Antibody mutations against a bacterial clan AA aspartic protease

The target was a bacterial clan AA aspartic protease: MILTGRIDEKNQLWVSMTVGGLHSKQTIEALIDTGFNGELLLPLQIAIPLGLQLAGAAPYRLADGSISQQMLFTANIGWGTTSRTATVNVVNSDTALIGGGLLHGYILLVDFQKKQLVIKEPGVDEPSPSQPPSKKSKSSTLKKKGGK

The starting antibody Fv, numbered sequentially along each chain, was: VH: QVQLQQSDAELVKPGASVKISCKASGYKFTNFGMHWVKQKPEQGLEWIGYINSGFDDTKYNEKFKGKATLTADKSSSTAYMQLNSLTSEDSAVYFCKMSDYLYWGQGTTLTVSS VL: DIVMTQSQKFMSTSLGNRVSVTCKASQNIYFKLAWFQQKPGQSPKTLIYSASFRFSGVPDRFTGSGSGTDFTLTINNVQSEDLAEYFCQQMDPQYLTFGGGTKLEIK

All structures and effects were computed rather than measured, with each outcome resting on a prediction of the interface.

The first mutant combined heavy-chain G33R in CDR-H1 and L102P in CDR-H3, where neither original residue had a steady target contact. Introducing them was predicted to lower binding sharply. No reliable pose emerged to explain why, and the start remained the working design.

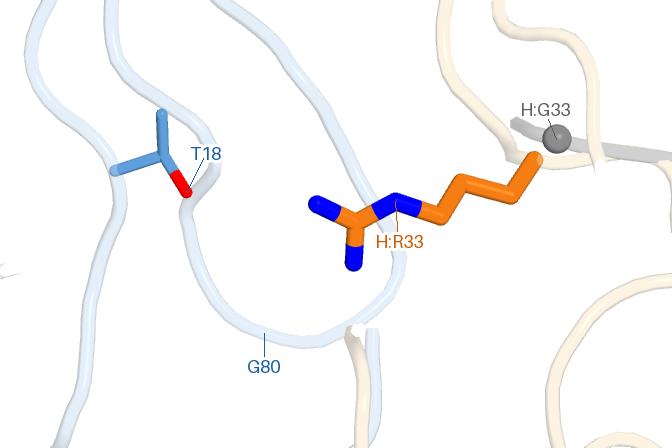
Heavy-chain G33R is shown near target T18 and G80, with the old side chain gray, the new one orange and target residues blue. Throughout, dashed lines are the polar contacts of just the one model drawn; the text goes by what most predictions agree on, which may be fewer bonds.

Next came heavy-chain N31Y with light-chain F31W and F55L. N31 had shared a backbone hydrogen bond with target S83, F31 had rested against target K114 and Q116, and F55 had grazed target V124. For predicted binding, the set was highly detrimental and was dropped. The complex could not be modelled with confidence, although the bulkier tyrosine and tryptophan may have crowded their sites.

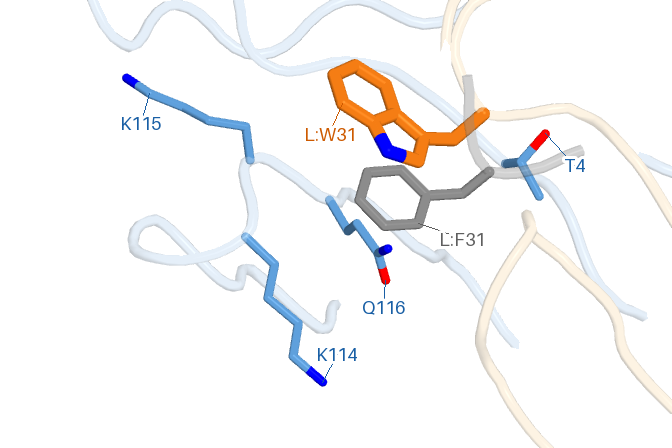
Light-chain F31W is shown with target T4, K114, K115 and Q116.

The third mutant carried heavy-chain F29S and L102P, at positions without steady contacts, and light-chain F53L, whose CDR-L2 ring had lain against target L109 and V118. These mutations pushed predicted binding upward and entered the working design. All three new residues made only light contact: S29 with target S83, P102 with target I2 and V124, and L53 with target L109, Q116 and V118. The gain may have come from a shifted pose, in which heavy-chain D100 bonded backbone to backbone with target I2.

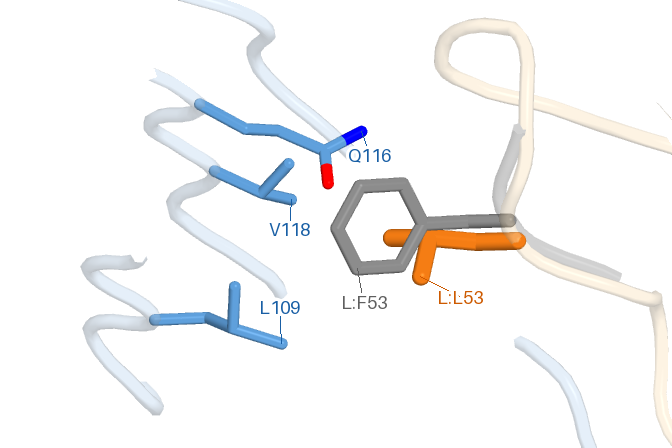
Light-chain F53L is shown near target L109, Q116 and V118, with the old binder laid onto the new pose.

Heavy-chain G54E was then joined to light-chain Y49I and F55L. The G54 backbone had bonded to target N76, framework Y49 had contacted target I2 and hydrogen-bonded to K120 and D125, and F55 had leaned on target D125. The mutant likely ranked far below the working design as a binder and was discarded. It had no dependable pose, but isoleucine lacked the tyrosine hydroxyl, and glutamate may have strained a loop suited to glycine.

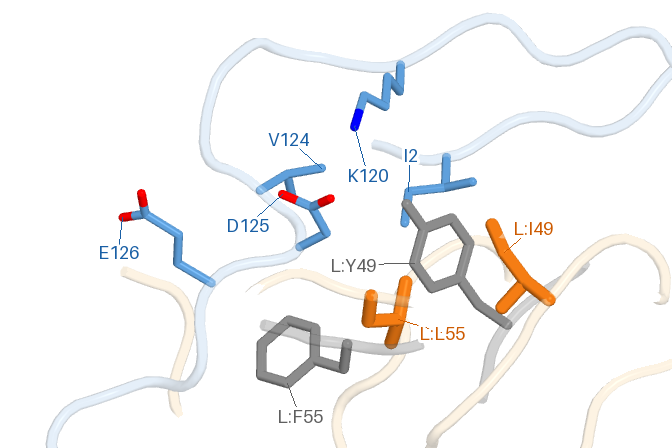
Light-chain Y49I and F55L are shown with target I2, K120 and D125.

The fifth mutant combined heavy-chain F55S and M98S with light-chain F55H. Heavy-chain F55 in CDR-H2 had covered target T18, K25 and N76 to G78, while M98 had met target T81 and light-chain F55 target D125. The variant was expected to bind far more weakly and was set aside. No trustworthy placement was found, plausibly because serine could not replace a broad ring lying across the target's strands.

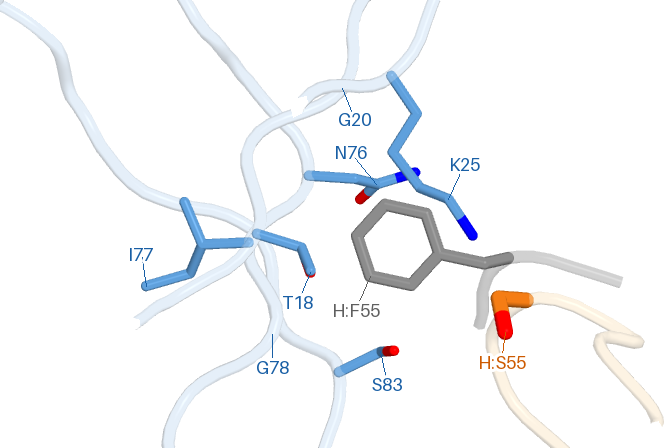
Heavy-chain F55S is shown with target T18, K25, N76, I77 and G78.

Light-chain F31N in CDR-L1 came with Q94Y and Y95I in CDR-L3. F31 had lain along target K114 to Q116, Q94 had brushed target T18, and Y95 had lacked a steady partner. The prediction was a better binder, and all three were kept. Y94 now hydrogen-bonded to target T18, perhaps through its longer reach, while N31 touched its site only lightly and I95 stayed unengaged.

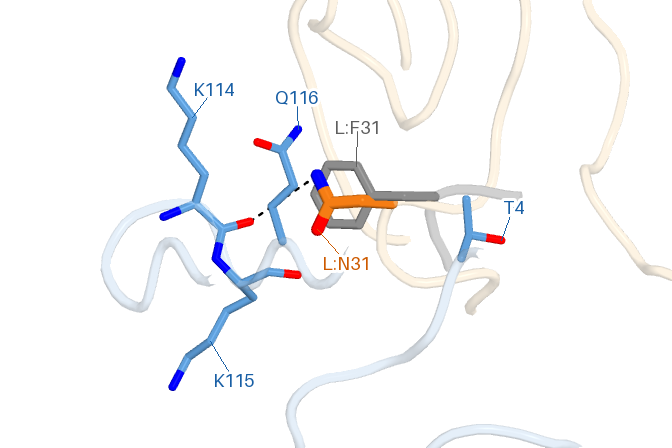
Light-chain F31N is shown with target T4, K114, K115 and Q116.

The seventh mutant carried heavy-chain F32H with light-chain N31S and S50F. F32 had grazed target T81, N31 had grazed target K114 to Q116, and S50 had sat against target Q116 with a backbone hydrogen bond. Introducing these lowered predicted binding, so they were not kept. H32 bonded to target T82, S31 lost contact, and F50 spread over target T4 and Q116 to V118. The added bulk may have displaced the binder, since the pose shifted and light-chain Y30 left target R6.

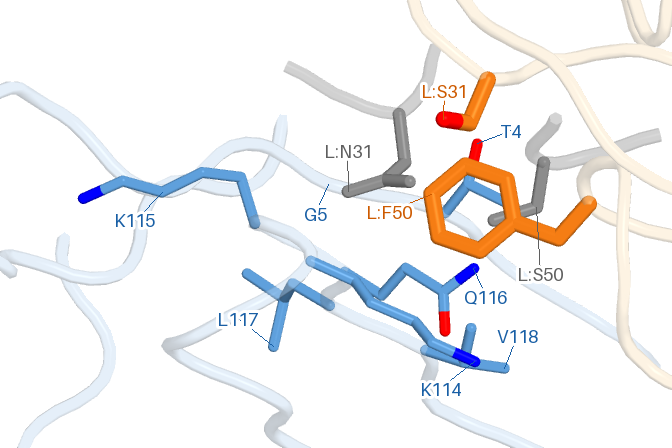
Light-chain S50F and N31S are shown with target T4, G5 and K114 to V118.

Heavy-chain F32Y was tested with light-chain N31E and L53Q. F32 and N31 had made the same faint contacts, and L53 had rested on target L109 and Q116. For modelled binding the combination was detrimental, and it was dropped. Y32 found no steady partner, E31 met target K115, and Q53 hydrogen-bonded to target Q116. Losing the nonpolar contact with target L109 may have outweighed these polar gains.

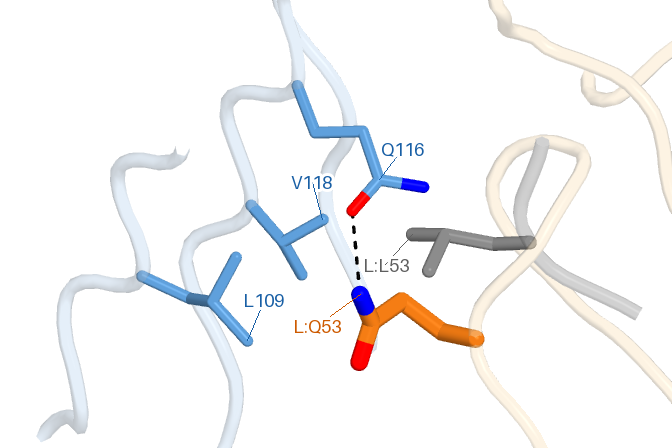
Light-chain L53Q is shown with target L109, Q116 and V118.

The ninth mutant paired the heavy-chain reversion S29F with D56N. S29 had brushed target T82 and S83, and D56 had no lasting contact. The pair pushed predicted binding steeply downward and was rejected. Without a reliable pose the cause stayed unclear, though phenylalanine may no longer have fitted beside that part of the target.

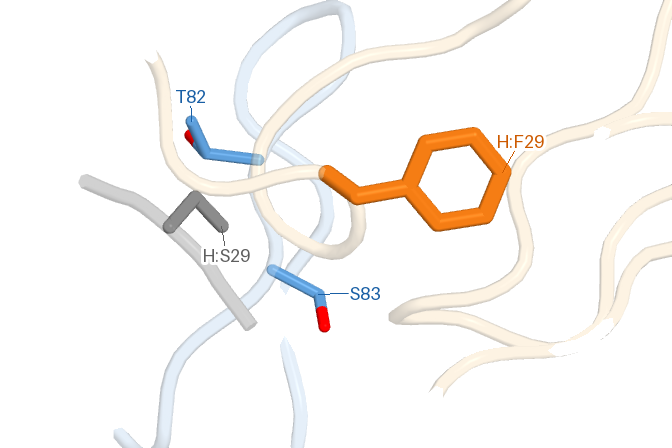
Heavy-chain S29F is shown near target T82 and S83, with the variant laid onto the earlier design's pose.

Heavy-chain G33R then returned alongside N52D in CDR-H2, both replacing residues that had only skimmed target T81. This mutant likely ranked above the working design in predicted binding and replaced it. R33 hydrogen-bonded to the backbone of target G80 and paired its own backbone with that of target T81, while D52 bonded to target S83. These bonds probably secured the target loop. Since G33R had been part of a large loss earlier, its effect apparently depended on the surrounding sequence.

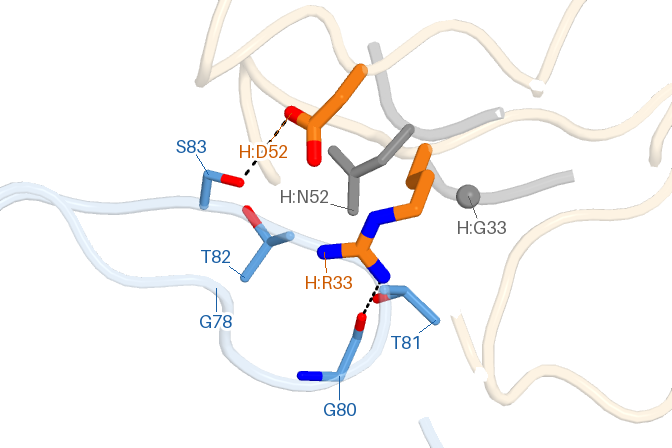
Heavy-chain G33R and N52D are shown with target G78 and G80 to S83.

The eleventh mutant made three reversions, heavy-chain D52N and light-chain L53F and Y94Q. D52 and Y94 had hydrogen-bonded to target S83 and T18 respectively, and L53 had contacted target Q116. The variant was expected to bind much more weakly and was discarded. F53 regained target L109 and V118, but N52 lost contact and Q94 merely brushed target T27. The extra packing seemingly could not repay the lost hydrogen bonds.

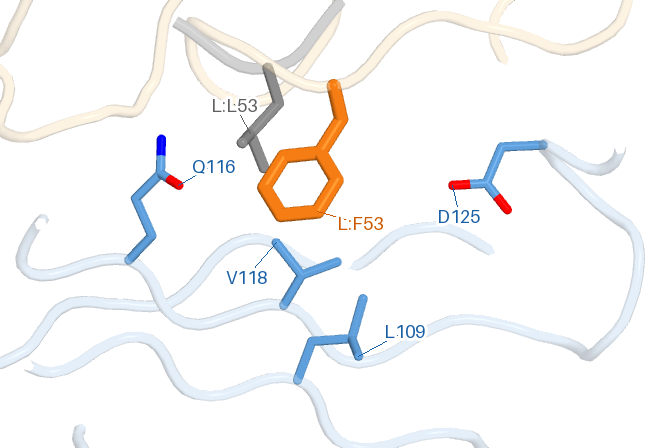
Light-chain L53F is shown with target L109, Q116, V118 and D125.

Light-chain F55L in CDR-L2 was next combined with M91L in CDR-L3. F55 had pressed on target D125, and M91 had grazed target T4. The computed result was a better binder, and both were kept. The leucines retained the same contacts, which explained little. A shift in pose may have helped, as heavy-chain Y103 and light-chain N31 bonded to the backbones of target E126 and K115 respectively. The earlier losses involving F55L thus probably reflected its companions or its setting.

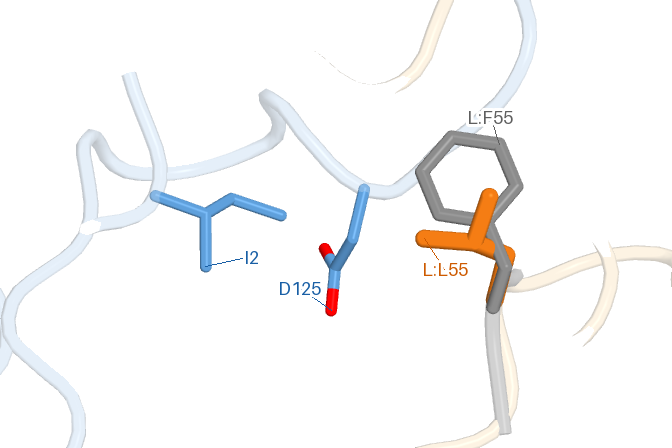
Light-chain F55L is shown near target I2 and D125, with the old binder laid onto the new pose.

The thirteenth mutant carried light-chain S50R and S56I in CDR-L2. S50 had hydrogen-bonded to target T4 and Q116, while S56 had paired backbones with target D125 and touched E126. Introducing them greatly lowered predicted binding, and the serines stayed. No convincing complex was obtained, perhaps because larger side chains prevented the close approach those bonds required.

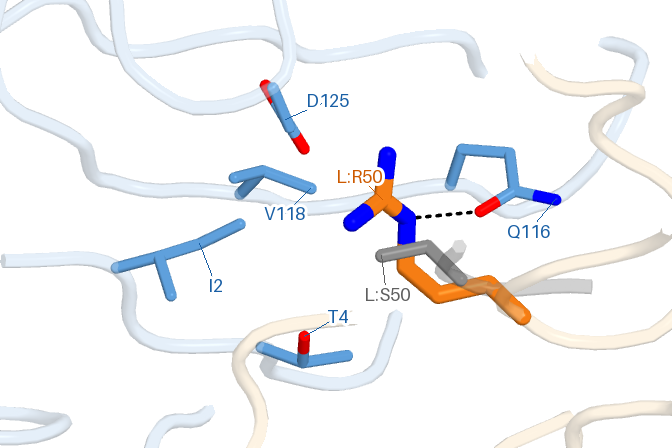
Light-chain S50R is shown with target I2, T4, Q116 and V118.

Heavy-chain Y103N in CDR-H3 was combined with light-chain L55K and L91F. Y103 had bonded to the backbones of target V124 and E126, L55 had rested on target D125, and L91 had brushed target T4. For predicted binding the set was strongly detrimental and was dropped. The pose moved, N103 and F91 had no steady contacts, and K55 scarcely reached target D125 despite its opposite charge. Asparagine was probably too short to replace the tyrosine.

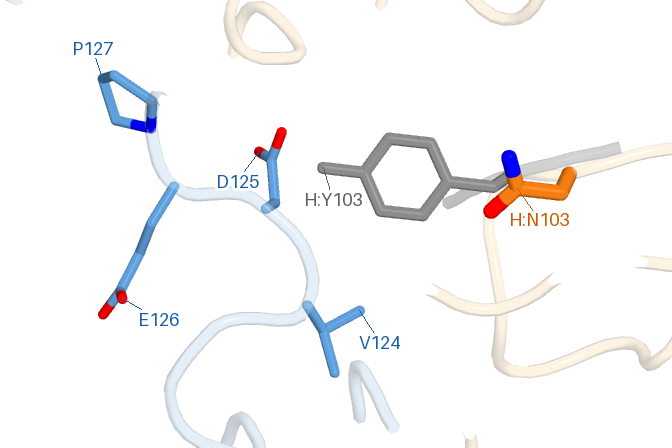
Heavy-chain Y103N is shown with target V124 to P127.

The fifteenth mutant made the reversions heavy-chain R33G and light-chain L91M. R33 had held the backbone of target G80 and T81, and L91 had grazed target T4. The pair pushed predicted binding far downward and was not kept. M91 made the same faint contact, whereas G33 only skimmed target T81, so losing the arginine's bonds was the likelier cause.

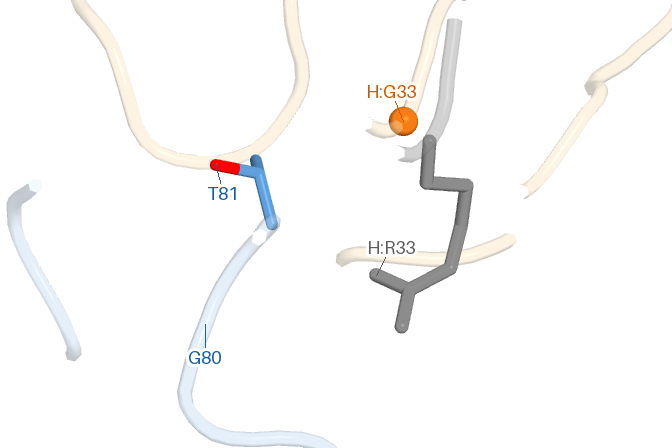
Heavy-chain R33G is shown with target G80 and T81.

The best design was the twelfth mutant, predicted to bind far better than the start. It carried heavy-chain F29S, G33R, N52D and L102P, and light-chain F31N, F53L, F55L, M91L, Q94Y and Y95I.

Its sequence was: VH: QVQLQQSDAELVKPGASVKISCKASGYKSTNFRMHWVKQKPEQGLEWIGYIDSGFDDTKYNEKFKGKATLTADKSSSTAYMQLNSLTSEDSAVYFCKMSDYPYWGQGTTLTVSS VL: DIVMTQSQKFMSTSLGNRVSVTCKASQNIYNKLAWFQQKPGQSPKTLIYSASLRLSGVPDRFTGSGSGTDFTLTINNVQSEDLAEYFCQQLDPYILTFGGGTKLEIK

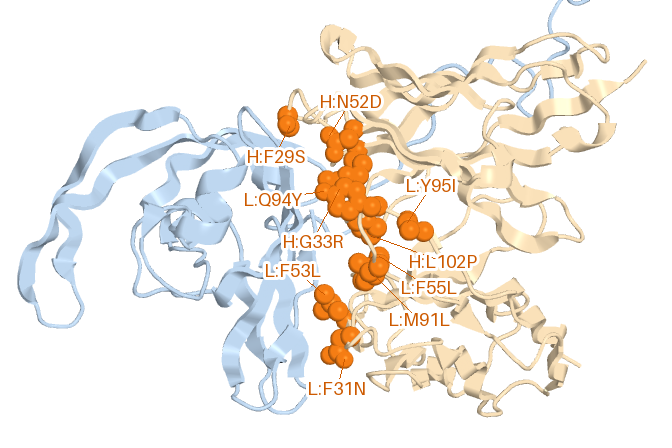
The whole final complex is shown with the target pale blue, the binder pale orange and side chains that differ from the start as orange spheres.

The predictions favored a binder that hydrogen-bonded to the target's exposed backbone and small polar side chains, although no mutation was tested alone. Around target G80 to S83, they favored a long donor at heavy-chain R33 and compact polar residues at S29, N31 and D52. Aromatic residues suited sites needing breadth or reach: heavy-chain F55 across the target strands at T18, K25 and N76, heavy-chain Y103 at target V124 and E126, and light-chain Y49 and Y94 at target I2 and T18 respectively. The backbone of heavy-chain D100 also held target I2.

Near target T4, K115 to V118 and D125, the predictions favored modest light-chain side chains, namely asparagine at 31, serines at 50 and 56, and leucines at 53 and 55. They disfavored mutants that enlarged those serines, made light-chain 53 polar, or removed the arginine or the anchoring rings, even when new contacts appeared elsewhere.